Our starting design is a 91-residue minibinder that lays two helices against its target, a beta-lactamase hydrolase-like protein phosphatase-like domain-containing protein from a Myxococcales bacterium.

Here is the target: MADAPRIDIYEARYPFPGVMTAGQPTPAQMKAAVEAGYRLLINLRGHGEVDVDEAPGRAESLGATYVHIPVDGPSGVTLENARRLAAALADADARPAMVYCGSSNRVGALFALKARFLDGASVDEALEQGRAAGLLGLEGYVRQLLQG

And here is the starting binder: QNIEYAEKMFEIIEERALQLAVNQRYNKKENDNYSSSKITEEEMEMILDIIKELYTDFIDTITDKKLKKRLKKRMKKNIKRLRKMLKKLIQ

This is the structural model for those sequences.
Amino acid sequence: MADAPRIDIYEARYPFPGVMTAGQPTPAQMKAAVEAGYRLLINLRGHGEVDVDEAPGRAESLGATYVHIPVDGPSGVTLENARRLAAALADADARPAMVYCGSSNRVGALFALKARFLDGASVDEALEQGRAAGLLGLEGYVRQLLQG
Amino acid sequence: QNIEYAEKMFEIIEERALQLAVNQRYNKKENDNYSSSKITEEEMEMILDIIKELYTDFIDTITDKKLKKRLKKRMKKNIKRLRKMLKKLIQ
Repeated sequence: MADAPRIDIYEARYPFPGVMTAGQPTPAQMKAAVEAGYRLLINLRGHGEVDVDEAPGRAESLGATYVHIPVDGPSGVTLENARRLAAALADADARPAMVYCGSSNRVGALFALKARFLDGASVDEALEQGRAAGLLGLEGYVRQLLQG
Repeated sequence: QNIEYAEKMFEIIEERALQLAVNQRYNKKENDNYSSSKITEEEMEMILDIIKELYTDFIDTITDKKLKKRLKKRMKKNIKRLRKMLKKLIQ
């Protein structure tokens, strides 16, 4: 599994092998990430949010795989979207991967659901993984989902 | 949906905003000393976007309509205050 190179992006964290979670990269930061070896870029921003229309073309022109899993508010924090995240990350050739939104909060939310429902973690372990990936203000909402 | 919990979350988000601003100015320097170097308008807008997202992600989880309205109003005031503070750092 390839290491996750460190890129100076707001809210960047390296919670799992080969995975960086982060806030919104600039175009220059996205280029730097691909040049440093990132193969997969997963964007969780919802439709109509900043850069969502431009990011696919930019990623493709840089030679990276781009996956859009829109999470539109708390209702977009679903097991189905966690499954999409897990499927995108399951490809061994898709690492190192960057998973981002505006602040990494929604990224942390989906990783908590993935940990709980797809990886068999306890509620507490899943929340810890979520926080390591950026979960903050969505934590109360996510806790309810993990227990239910 | 406790107002005390919401107050604590807002404090955490404000602390994050200050830390982002401080870290950005520090990263622009090549030495350890904090300086008067400026941030760009683009960097300011990026910090504001992060903070607005942190607020709205939290507020959108609130089901009590009166509390939600109160928190949205407070968010708008906090964003205005943060923008003024960050503008003093603009190049």

The binder's second helix makes most of the contacts. At its center, Glu53 reaches the target's loop at Gly102 and Ser103, flanked by the binder's Ile50, Leu54 and Asp57. From the first helix, Met9 and Ile12 rest on target Leu136, and Arg16 pairs with target Glu11. Every structure and every change in binding here is a computational prediction, unconfirmed by measurement. We compare each variant with the baseline, the best design so far.

## Variant 1: E53L

Adding E53L to the binder should make binding far weaker. Glu53 forms salt bridges with the target's Arg45 and Arg106, and hydrogen bonds with the Gly102 and Ser103 backbone and the Ser103 side chain. Leucine can do none of this, and the variant cannot be placed reliably on the target. The site appears to need a polar partner, and Glu53 stays.

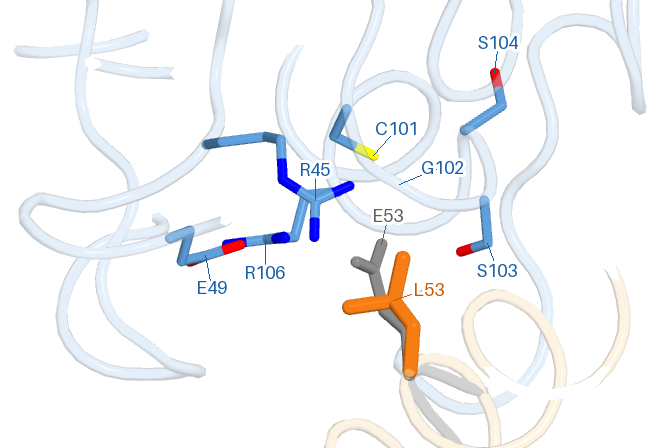
E53L, overlaid on the earlier pose near target Arg45, Ser103 and Arg106, with the old side chain gray, the new one orange and target residues blue. Only one of the repeated predictions is pictured each time, with dashes for its possible hydrogen bonds; only those that persist from model to model count as bonds in the text.

## Variant 2: D57Y

Predicted binding after D57Y remains comparable. The binder gives up Asp57's hydrogen bond to target Asn105, while the longer tyrosine finds others, to the target's Arg106 and the backbone of Val71 and Gly73. The gains and losses may cancel, and we keep Asp57.

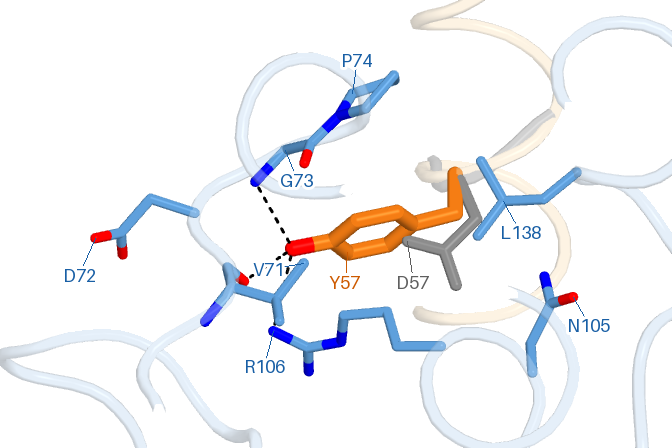
D57Y among target Val71, Gly73, Asn105 and Arg106.

## Variant 3: E53D

One would expect the E53D variant to bind about as tightly as the baseline. The shorter acid keeps its bonds to target Ser103 and Arg106 but loses the salt bridge to Arg45. Nearby, binder Asp57 gains a bridge to target Arg106, and binder Leu54 leaves target Leu136. Having a carboxylate here seems to matter more than its exact reach. The baseline is unchanged.

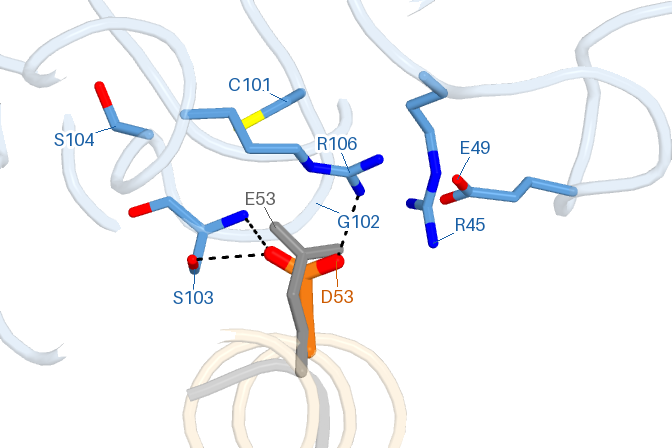
E53D beside target Arg45, Gly102, Ser103 and Arg106.

## Variant 4: Y5H+R16F+L20F

For Y5H+R16F+L20F, the prediction is a large impairment. In the baseline, Tyr5 grazes target Gly140, Arg16 pairs with target Glu11, and Leu20 lies against target Tyr10. The variant has no dependable bound arrangement. Losing the salt bridge or fitting in two rings could be responsible, but we cannot separate the substitutions, and none is kept.

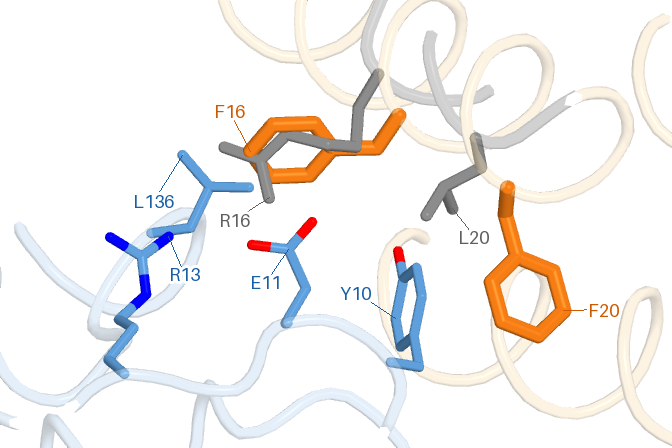
R16F and L20F with target Tyr10, Glu11, Arg13 and Leu136.

## Variant 5: E14Q

Adding E14Q should make binding tighter. Position 14 is on the binder's first helix, and neither glutamate nor glutamine makes lasting contact with the target. The substitution removes a negative charge, but the contacts do not explain the gain. This becomes our baseline.

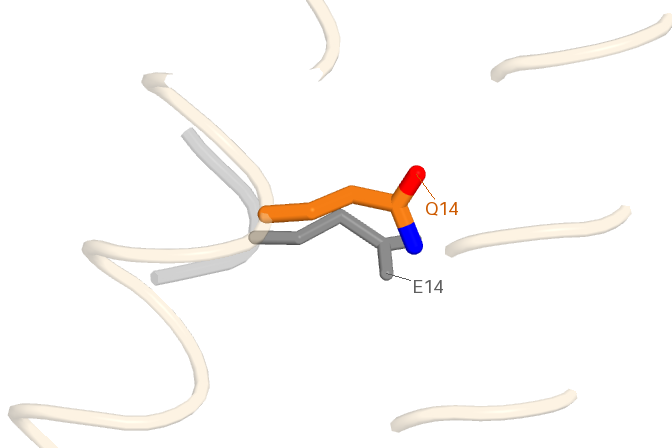
E14Q, with no target residue close enough to draw.

## Variant 6: I12K+S35K+M44A

Modelled binding improves after I12K+S35K+M44A. Lys12 rests on target Leu136 as isoleucine did, presumably through the hydrocarbon part of its side chain. Binder positions 35, in a loop, and 44, on the second helix, have no stable target contact before or after. The binder again becomes more positive, which might help, though no single substitution can take the credit. All three are carried forward with E14Q.

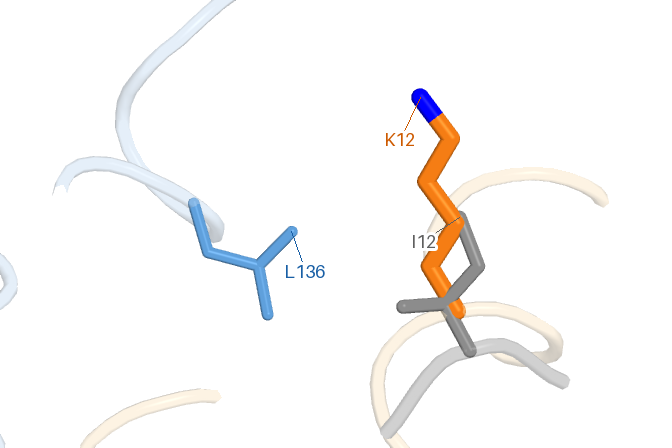
I12K next to target Leu136.

## Variant 7: R16E+D57M+T61L

One would expect R16E+D57M+T61L to bind far more weakly than the baseline. R16E puts an acid where arginine paired with target Glu11. D57M removes the carboxylate that bonded to target Asn105, and T61L enlarges a residue lying against target Pro74 and Tyr141. No convincing complex emerges. Charge repulsion is a plausible contributor, though it is not tested alone, and we drop the set.

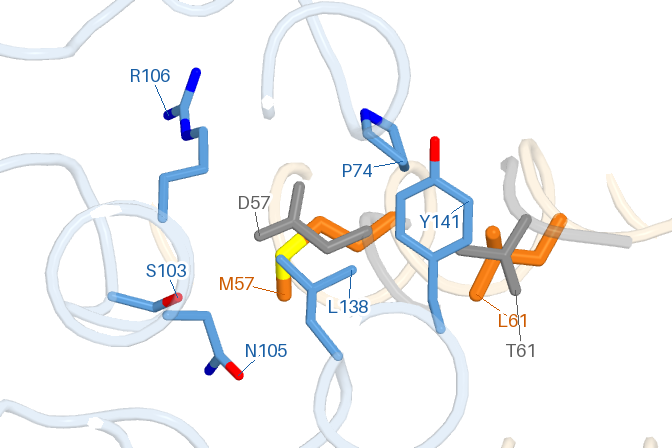
D57M and T61L near target Pro74, Asn105, Leu138 and Tyr141.

## Variant 8: D49S

D49S is predicted to be a wash. Neither residue at this second-helix position engages the target consistently. Binder Met46 loses its contact with target Thr26, apparently at little cost, and the baseline stands.

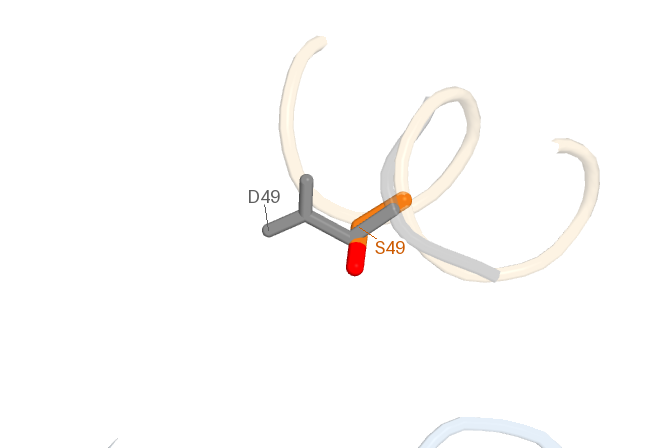
D49S, with no target residue near enough to show.

## Variant 9: L54I

Adding L54I should weaken binding. Leu54 fits against the target's Ser103, Asn105 and Leu136, whereas isoleucine only brushes Ser103 and Leu136. New contacts from the binder's first helix evidently do not compensate. The two side chains are the same size and branch at different carbons, so shape is the likely issue. Leu54 stays.

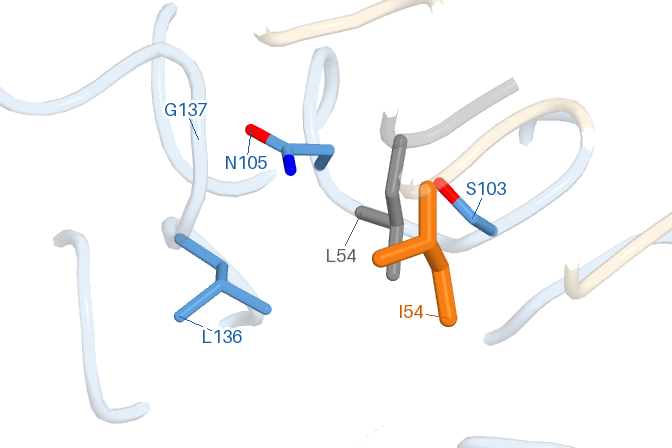
L54I with target Ser103, Asn105, Leu136 and Gly137.

## Variant 10: L20A+Q24F+E53G

Computed binding deteriorates after L20A+Q24F+E53G. Glycine gives up the whole polar network of Glu53, and the binder shifts. Ala20 now sits against target Tyr10, while Phe24 meets target Thr26 in place of glutamine's hydrogen bond to Tyr10. Binder Met46 and Ile47 also leave that tyrosine. Given E53L, the missing carboxylate is a likely contributor. We keep the baseline.

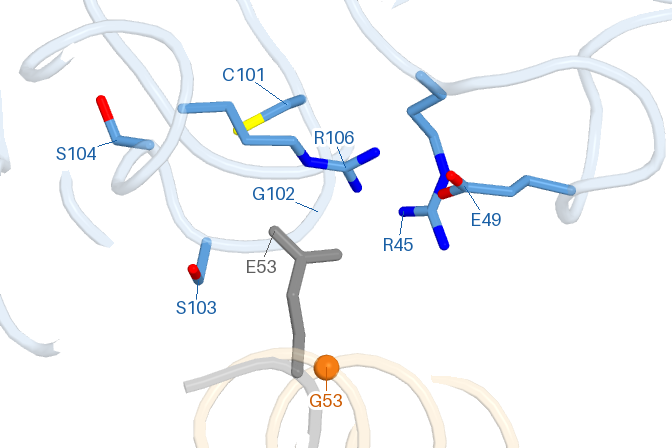
E53G facing target Arg45, Gly102, Ser103 and Arg106.

## Variant 11: K12I+I47Y+I50L

One would expect K12I+I47Y+I50L to bind more weakly than the baseline. The restored Ile12 only skims target Leu136. Tyr47 and Leu50 keep their predecessors' partners, including target Tyr10, but binder Leu54 loses its packing against target Asn105 and Leu136. That echoes L54I and may outweigh the new polar contacts from binder Asp49 and Asp57. None of these substitutions goes forward.

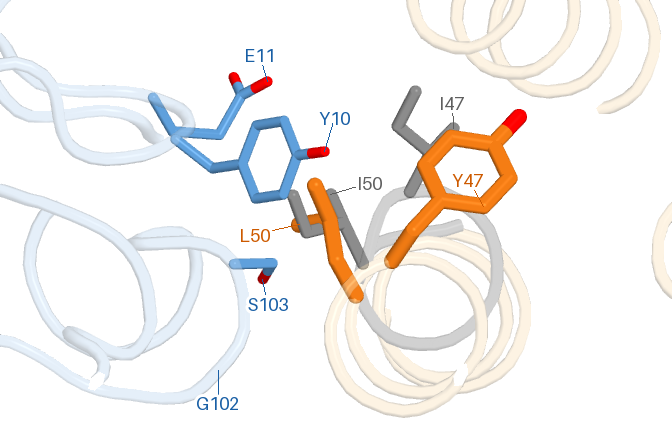
I47Y and I50L near target Tyr10, Glu11 and Ser103.

## Variant 12: E43Q+I50F+F58M

For E43Q+I50F+F58M, a large impairment is predicted. Binder position 43 remains at the fringe of target Tyr10, and Met58 touches target Gly137 as phenylalanine did. Phe50 keeps contact with target Glu11 and Ser103 but loses Tyr10, and binder Met9 leaves Gly137. A ring may fit poorly in Ile50's space, although F58M could also contribute. The baseline holds.

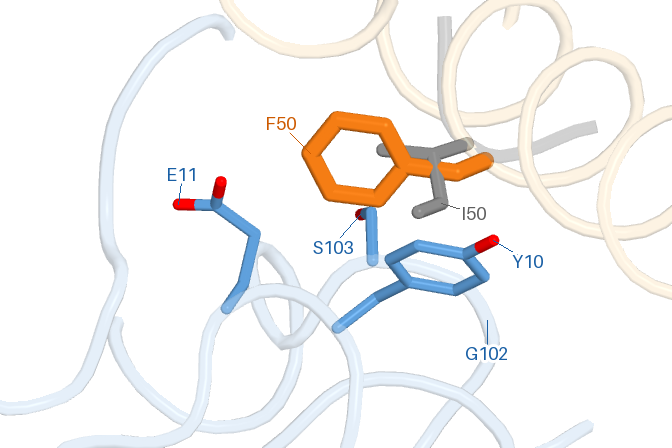
I50F beside target Tyr10, Glu11, Gly102 and Ser103.

## Variant 13: Y5R+E53D+D60E

Adding Y5R+E53D+D60E should make binding weaker. Arg5 loses tyrosine's faint touch on target Gly140, Glu60 stays against target Pro74, and Asp53 again bridges to target Arg106 without reaching Arg45. E53D alone was about neutral in the starting design, so the loss may come from its companions, the combination or the newer background. We set this variant aside.

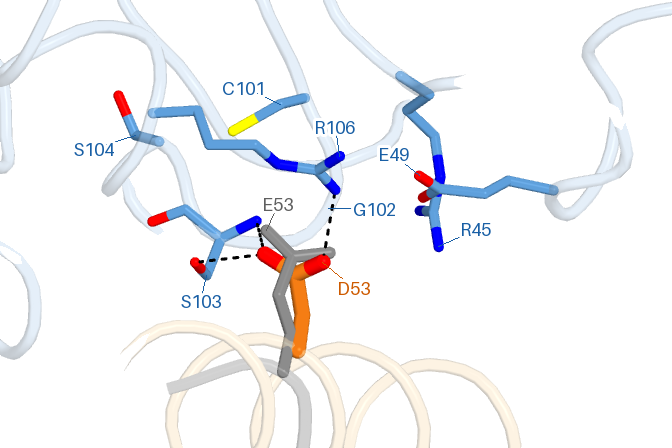
E53D with target Arg45, Glu49, Ser103 and Arg106.

## Variant 14: K12R+L20V+I50R

Predicted binding deteriorates sharply after K12R+L20V+I50R. Arg12 and Val20 make only glancing contacts. Arg50 still touches target Tyr10 and hydrogen bonds to the backbone of target Gln24, but it abandons the target's Glu11 and Ser103. Binder Leu54 also loses target Asn105 and Leu136. A long, charged residue at position 50 may disturb this packing, though it is not isolated here. Nothing is carried forward.

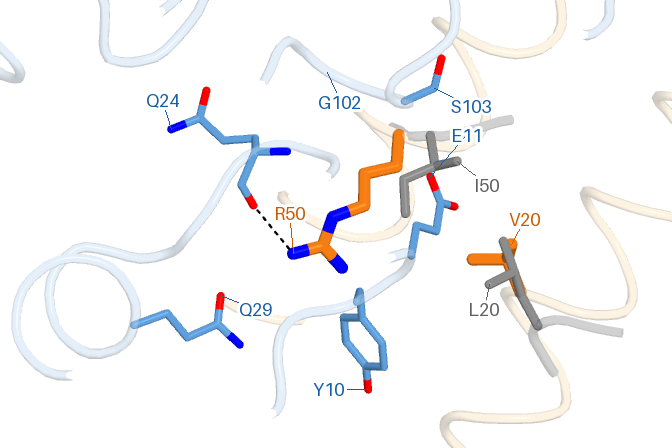
I50R and L20V among target Tyr10, Glu11, Gln24 and Ser103.

## Variant 15: R16H+D57V+D60F

One would expect R16H+D57V+D60F to bind far more weakly than the baseline. His16 trades the salt bridge with target Glu11 for a hydrogen bond to Tyr10. Val57 loses the hydrogen bond to target Asn105, while Phe60 spreads over target Pro74, Ser75 and Tyr141. The binder shifts, and its Met9 and Lys12 come off target Leu136. The added nonpolar contact seems a poor exchange, and we keep the baseline.

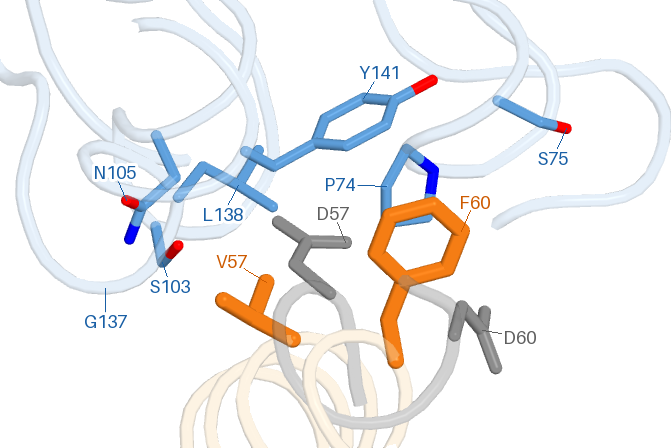
D57V and D60F near target Pro74, Asn105, Leu138 and Tyr141.

## Variant 16: N23S

N23S is a probable wash in the prediction. Neither asparagine nor serine holds a target contact from this first-helix position, which fits the lack of effect. Asn23 stays.

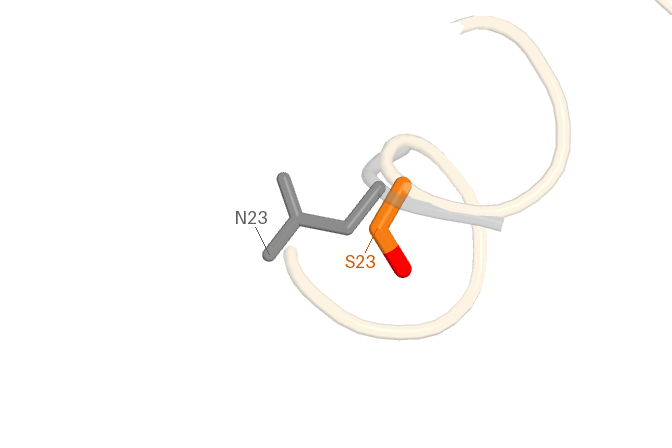
N23S, with no target residue within drawing range.

## Variant 17: F58L

Adding F58L should make binding weaker. Leucine still lies against target Gly137, and binder Tyr5 gains packing against target Gly140, so the contacts alone do not explain the loss. Perhaps a flat ring covers the exposed backbone at a glycine better than a branched chain does. We retain Phe58.

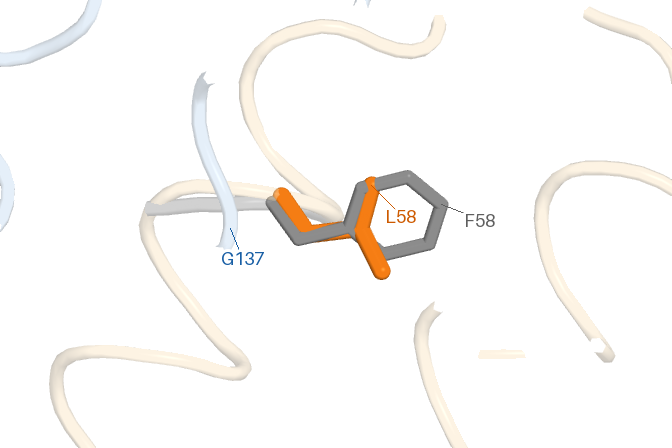
F58L against target Gly137.

## The final design and what the target wants

The best design is variant 6, which carries I12K+E14Q+S35K+M44A and is predicted to bind far better than the start.

Here is its sequence: QNIEYAEKMFEKIQERALQLAVNQRYNKKENDNYKSSKITEEEAEMILDIIKELYTDFIDTITDKKLKKRLKKRMKKNIKRLRKMLKKLIQ

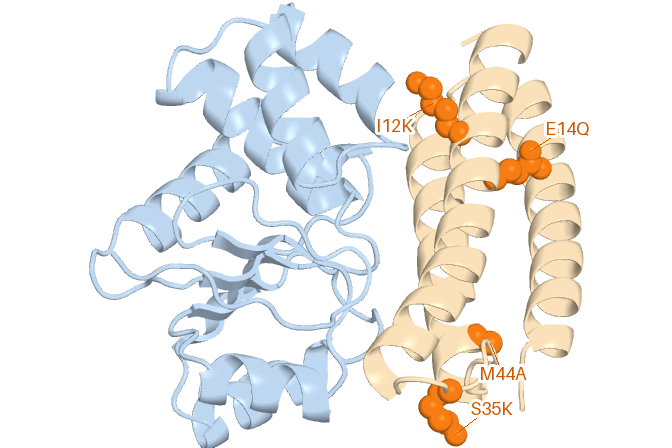
The final complex, with the target pale blue, the binder pale orange and the side chains that differ from the start as orange spheres.

The predictions favor an acid at binder position 53, facing the target's Ser103 loop and neighboring arginines. Glutamate reaches both Arg45 and Arg106, though aspartate does comparably as a single substitution. Around it they favor particular hydrophobic shapes: leucine at 54, phenylalanine at 58 and, on the evidence of combined substitutions only, isoleucine at 50. Position 57 accepts aspartate or tyrosine, both of which form hydrogen bonds. Arg16, opposite target Glu11, looks worth keeping, though it was never changed alone.

They argue against removing the carboxylate at 53 and, more tentatively, against a bulky or charged residue at 50 or a purely nonpolar one at 57. The predicted gains come with the central contacts preserved and the binder's periphery made more positive, although charge as the cause remains an inference.